The target is protein CUP-SHAPED COTYLEDON 2-like from Mangifera indica.

Target sequence: MDYFNSMGYRFHPTEDEIIHHFLESKMRDGTDFSTVIKEVDICSFEPWQLPEHSPFPSDDQEWYFFSAIAYKYAKSKRMERTTGAGSWRVTGKDREIYDENTGQLIGKRKTLVFYQGHGSNAIKTCWVIHEYHSETARYYQLLICSPFLLTFLFLF

Starting binder sequence: SLSPEERAKREKVIKAWMKQRRKRQLQKLAKNNPEAKEIFTDEVIDEFAEAAVGASPKQLLKVLSAGKSPEQQVRIAEAFVEDPDLEAILALQ

Folding the sequences together gives this model.
Amino acid sequence: MDYFNSMGYRFHPTEDEIIHHFLESKMRDGTDFSTVIKEVDICSFEPWQLPEHSPFPSDDQEWYFFSAIAYKYAKSKRMERTTGAGSWRVTGKDREIYDENTGQLIGKRKTLVFYQGHGSNAIKTCWVIHEYHSETARYYQLLICSPFLLTFLFLF
Amino acid sequence: SLSPEERAKREKVIKAWMKQRRKRQLQKLAKNNPEAKEIFTDEVIDEFAEAAVGASPKQLLKVLSAGKSPEQQVRIAEAFVEDPDLEAILALQ
Repeated sequence: MDYFNSMGYRFHPTEDEIIHHFLESKMRDGTDFSTVIKEVDICSFEPWQLPEHSPFPSDDQEWYFFSAIAYKYAKSKRMERTTGAGSWRVTGKDREIYDENTGQLIGKRKTLVFYQGHGSNAIKTCWVIHEYHSETARYYQLLICSPFLLTFLFLF
Repeated sequence: SLSPEERAKREKVIKAWMKQRRKRQLQKLAKNNPEAKEIFTDEVIDEFAEAAVGASPKQLLKVLSAGKSPEQQVRIAEAFVEDPDLEAILALQ
């Protein structure tokens, strides 16, 4: 039995913890988080395949990943996140993340939505990625993948 | 599934993450409560955070709020407002 589960805690890091604890430690000292958060190339899997690659079970339908190839796609983010079945497209404006204690800008969050199919016939799905970027730990990003199906249903 | 060695590694990762959460909460408490700042030096915060890894936010608030006025209890609780585990616990009360 995992120590964390025996105490009733969930794996649900705050945005500050995502930036400061996970991303900065991953880049700065190479901390091995692979038993909790695996490194993945999201273009190698369809969204519905990502949950099985997460080492940490989730009751919240949220799965956490690192990505090491951020610089190859950072400047072309809208057009370079293609899979076999479709593509991840950035939506909305970036959200700035500030240190809870100091008020300093520490990172940003991008939101991506998966579109199935290619070209003008692609169909928006309920799959969402929140992509976290640190101001200082630029070699990695952290991804939270989830299906937002109910959000679209409630809006109609 | 994880081997025993992999489970021990996961536990170490999770404990380090929870220690940092406790440390940040205590730093915020000290920042917001000047009288606590003299007690909660960096060394005291680190040791308390390590010891508090296994404690729930409710248990921590109970210990930290003992003997405090209602106004002081509110200011102490503010350091823990964004703890996901506290919110779930309070909803059950």

The structures and binding effects described here may be plausible, but all are computed and none is measured.

Q: How does the starting binder respond to Arg22Phe, Val53Pro, Lys58Ile and Ile76Val together?

A: The mutant comes out behind in the prediction. Arg22, in helix 1, hydrogen-bonds to target Tyr9, which Phe only grazes. Pro53 trades packing on target Tyr3 for a backbone hydrogen bond, and binder Pro84 leaves target Thr14. Positions 58 and 76 make no lasting contact. Losing Arg22's bond may matter, but no mutation is isolated.

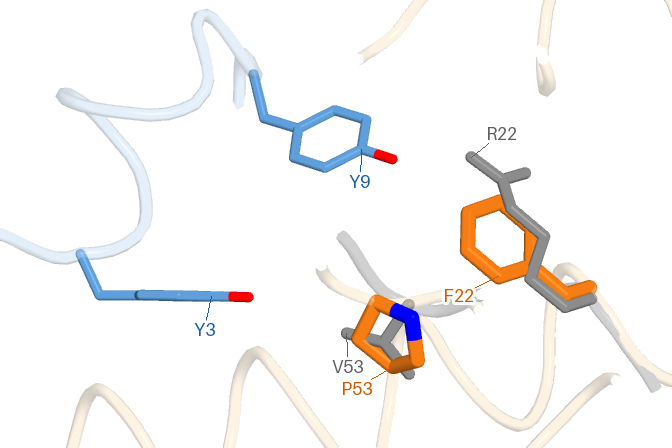
Val53Pro and Arg22Phe with target Tyr3 and Tyr9, showing old side chains in gray, new ones in orange and target residues in blue. Throughout, dashed lines are the polar contacts of just the one model drawn; the text counts only contacts that most of the models share.

Q: What does Ala55Lys, in a binder loop, do?

A: Predicted binding is essentially unchanged, so the starting design remains the current lead. Ala55 brushes target Met7 and Tyr9, whereas Lys55 bonds to Tyr9 through its backbone. Binder Glu11 and Pro84 lose their packing on target Tyr3 and Thr14, perhaps offsetting that gain.

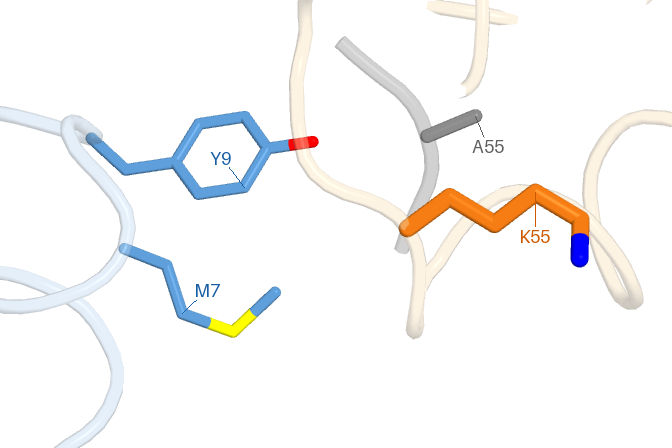
Ala55Lys with target Met7 and Tyr9.

Q: What about Ala51Arg, Lys58Thr, Gln59Lys and Ala66Val, spread from helix 3 to the loop after helix 4?

A: The set is computed to be unfavorable. The mutant cannot be placed reliably on the target, yet none of the original residues holds a steady contact, so lost contacts do not explain it.

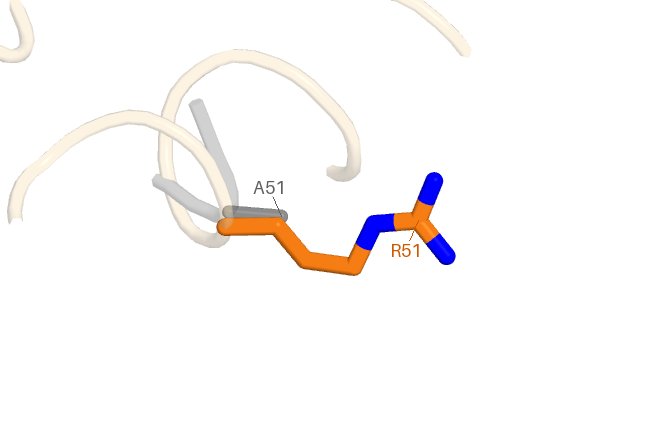
Ala51Arg, with no target residue near enough to draw.

Q: How do Lys9Arg and Gln27Met fare in helix 1?

A: The prediction is about level, and neither is kept. Lys9 forms a salt bridge with target Asp32 and packs on Thr35, while Arg only skims both despite its matching charge. Met27 gives up a faint touch on target Asn101. That salt bridge may therefore contribute little.

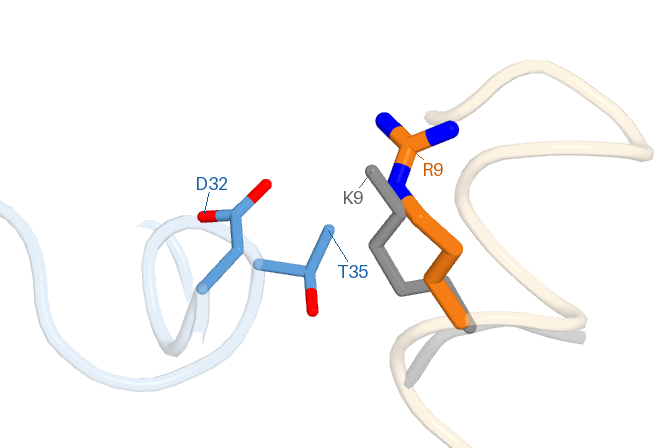
Lys9Arg with target Asp32 and Thr35.

Q: What follows from combining Gln27Thr, Gly54Leu, Ala55Phe and Pro84Glu?

A: This mutant is predicted to diminish binding. Pro84, in helix 6, rests on target His12 and Thr14, and Glu abandons both. Phe55 makes the backbone bond to target Tyr9, Leu54 grazes Met7, and Thr27 has no steady partner. Binder Arg24 shifts from target Asp99 to Glu17 and Glu100. The loss of proline packing is one possible cause among several.

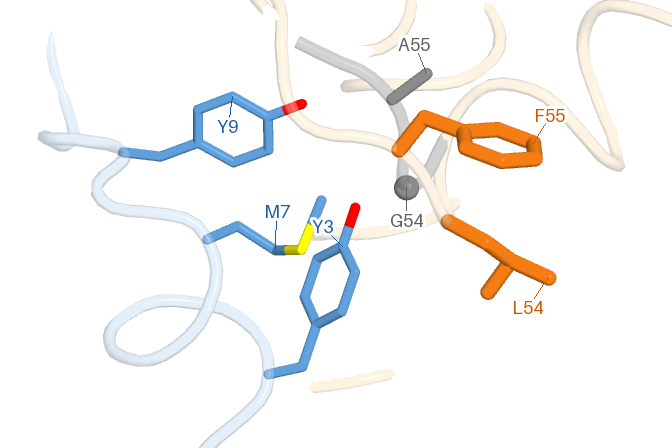
Ala55Phe and Gly54Leu with target Tyr3, Met7 and Tyr9.

Q: Does Ala16Asn, in helix 1, matter?

A: It is computed to be neutral and is left out. Both side chains only brush target His21, so the added amide appears to find no useful partner.

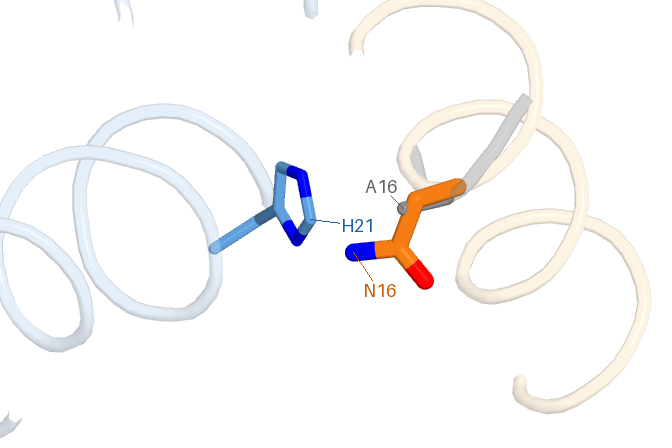
Ala16Asn with target His21.

Q: What is the effect of Arg21Gln, also in helix 1?

A: It is predicted to diminish binding sharply, leaving no dependable binding pose. Arg21 hydrogen-bonds to the backbone of target His12 and both packs against and forms a salt bridge with Glu17. Glutamine is shorter and uncharged, so it probably cannot do these jobs together. This lone mutation marks Arg21 as a likely anchor.

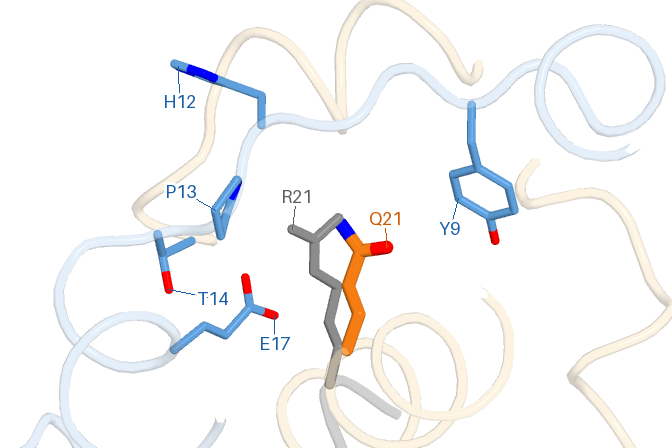
Arg21Gln with target Tyr9, His12, Pro13, Thr14 and Glu17.

Q: What happens when Glu11Lys reverses a charge in helix 1?

A: The mutant ties with the current lead in the prediction and is not adopted. Glu11's packing on target Tyr3 disappears, as does binder Trp17's on Phe4. Neither contact seems essential.

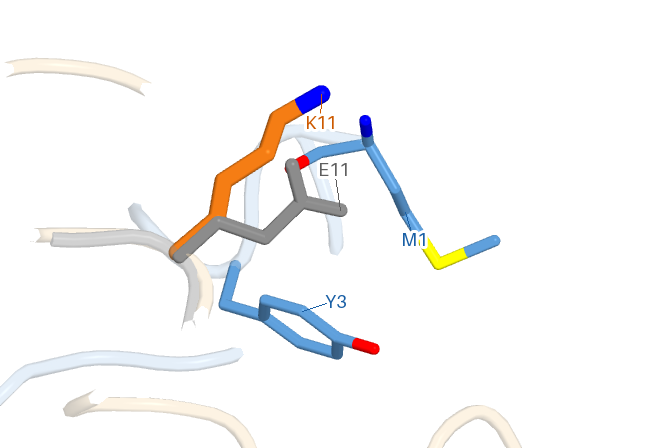
Glu11Lys with target Met1 and Tyr3.

Q: How does Ala55Met compare in the binder loop?

A: It comes out ahead in the prediction and becomes the current lead. Met55 makes a backbone hydrogen bond to target Tyr9, while binder Glu11 loses its packing on Tyr3. Lys and Phe made the same bond without a gain, so that bond alone is no explanation. A flexible, nonpolar side chain may suit the area near target Met7 and Tyr9, though Phe was never tried alone.

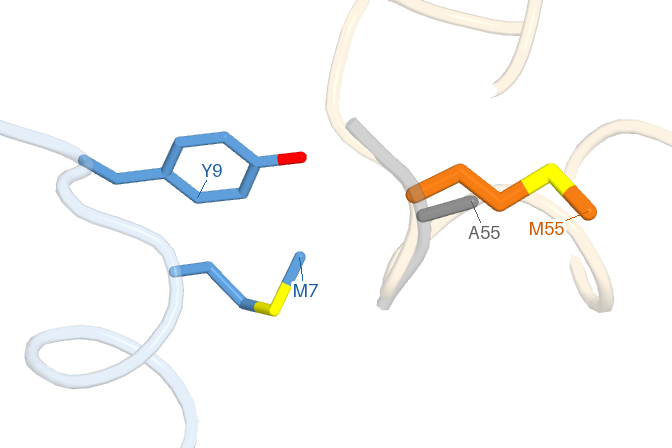
Ala55Met with target Met7 and Tyr9.

Q: With Met55 in place, what do Ile14Phe and Arg22Met do in helix 1?

A: The pair is computed to be strongly unfavorable, and no trustworthy pose emerges. In the current lead, Ile14 packs on target Phe4 and Phe56, and Arg22 bonds to Tyr9. Phe adds bulk and Met cannot donate that hydrogen bond, but this mutant cannot separate the two effects.

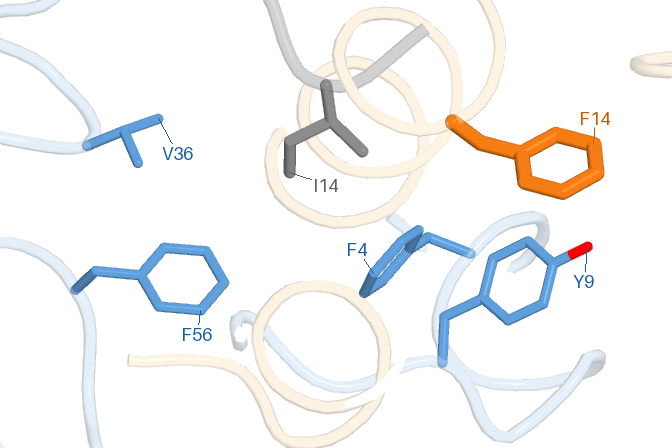
Ile14Phe, laid onto the earlier design's pose, with target Phe4, Tyr9, Val36 and Phe56.

Q: What comes of Gln20Glu in helix 1 with Ile89Val in helix 6?

A: Predicted binding holds about steady, and the current lead stays. Glu20, like Gln, merely grazes target His21, and position 89 has no steady contact. Binder Glu11 and Val53 pick up contacts with target Tyr3, to no evident benefit.

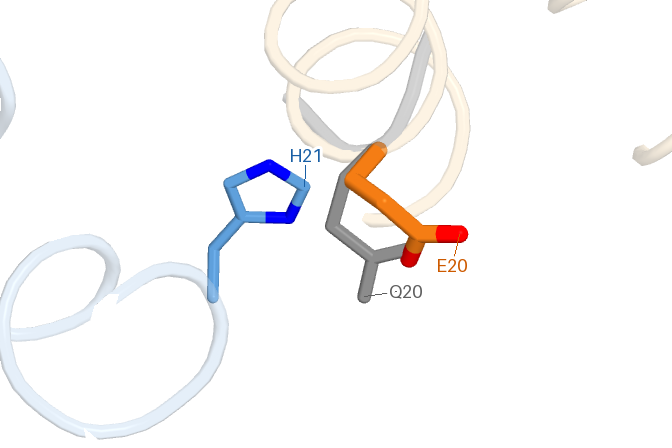
Gln20Glu with target His21.

Q: Where do Glu11Arg, Arg24Lys, Lys31Glu and Gln59Leu leave the binder?

A: It falls behind in the prediction. In helix 1, Arg24 forms salt bridges with target Asp16 and Asp99 and packs on Asn101, but Lys keeps only Asp16. Glu31 loses Lys31's hydrogen bond to the Asn101 backbone and brings negative charge toward an acidic loop. Positions 11 and 59 lose only glancing contacts, so a weaker hold on that target loop is the likelier cause.

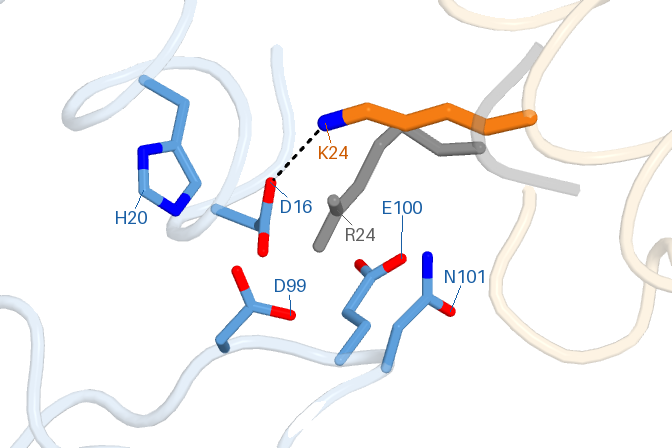
Arg24Lys with target Asp16, His20, Asp99, Glu100 and Asn101.

Q: How does Ile14Phe fare alongside Gln20Tyr?

A: The pair is predicted to boost binding, and both enter the current lead. Phe14 keeps target Phe4 and Phe56 and also reaches Phe11 and Val36, apparently filling a hydrophobic patch more fully. Where Gln20 grazed target His21, Tyr lies against Asp16, Glu17, His20 and His21, hydrogen-bonding to Asp16 and His20. Neither mutation earns sole credit. Since Phe14 is tolerated here, Arg22Met becomes the likelier culprit in the earlier pairing.

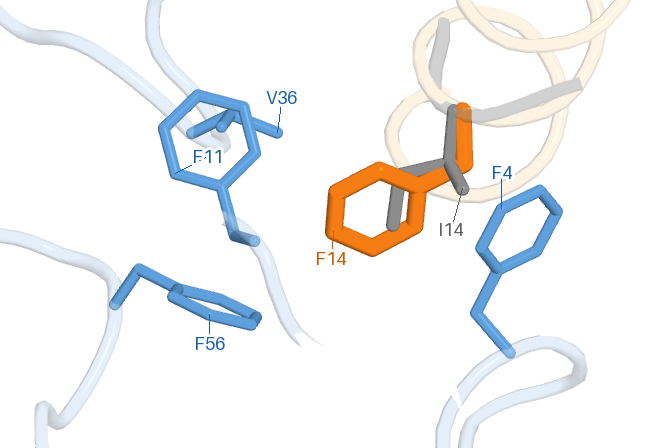
Ile14Phe with target Phe4, Phe11, Val36 and Phe56.

Q: What results from Gln59Glu, Arg75Ile, Leu86Met and Ile89Val, in helices 4 to 6?

A: The combination is computed to be favorable and is carried forward. None of these positions contacts the target steadily before or after, but binder Asp85 gains a hydrogen bond to the backbone of target Arg10. The effect may be indirect, through the seating of helix 6.

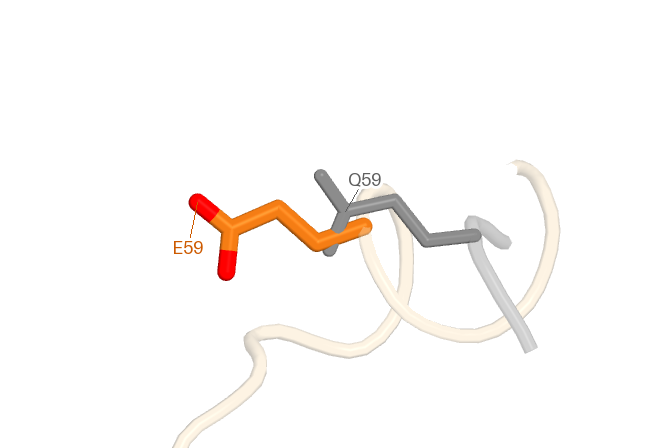
Gln59Glu, with no target residue near enough to draw.

Q: What does Lys15Ala do in helix 1?

A: It comes out ahead in the prediction and is kept. Lys15 no longer has a steady target contact at this stage, and Ala makes none, so contacts offer no explanation. Alanine's preference for helices might help.

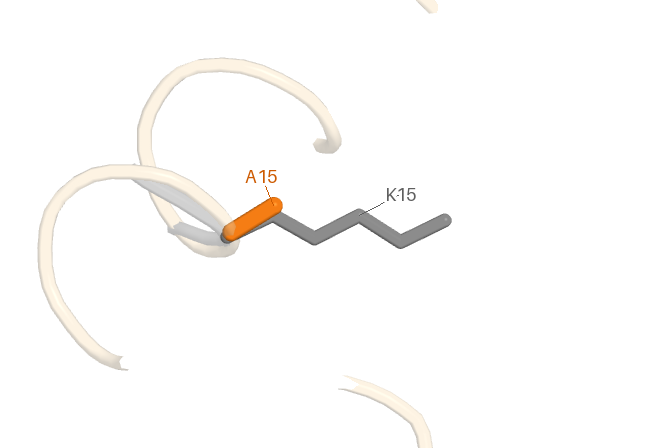
Lys15Ala, with no target residue near enough to draw.

The best design overall carries Ile14Phe, Lys15Ala, Gln20Tyr, Ala55Met, Gln59Glu, Arg75Ile, Leu86Met and Ile89Val. It is predicted to be far better than the start, with a confidently modelled interface.

Final binder sequence: SLSPEERAKREKVFAAWMKYRRKRQLQKLAKNNPEAKEIFTDEVIDEFAEAAVGMSPKELLKVLSAGKSPEQQVIIAEAFVEDPDMEAVLALQ

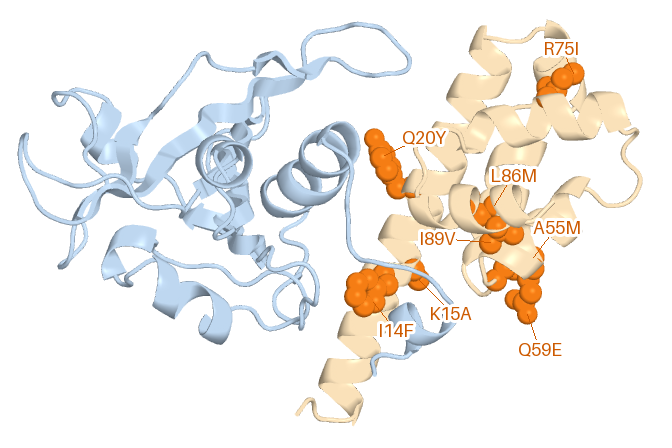
The final complex, with the target pale blue, the binder pale orange and side chains that differ from the start as orange spheres.

The predictions favor a binder whose first helix pairs a nonpolar face with long, positive side chains. Binder Val13, Phe14, Trp17 and Met18 cover the target's hydrophobic patch, including Phe4, Phe11, Phe33, Val36 and Phe56, though only position 14 was varied. Tyr20 offers a ring and a hydroxyl beside target Asp16 and His21. Binder Arg21 has the clearest support, engaging target His12 and Glu17. Arg10, never mutated, meets target Asp2, while Arg24, Lys28 and Lys31 hold the loop from Asp99 to Asn101. Around target Tyr9, the predictions favor binder Arg22 and Met55.

Above all, they disfavor trading Arg21 for a shorter, neutral residue. On evidence from combined mutations only, they also argue against nonpolar residues at binder position 22, shortening Arg24, and acidic residues at 31 or 84.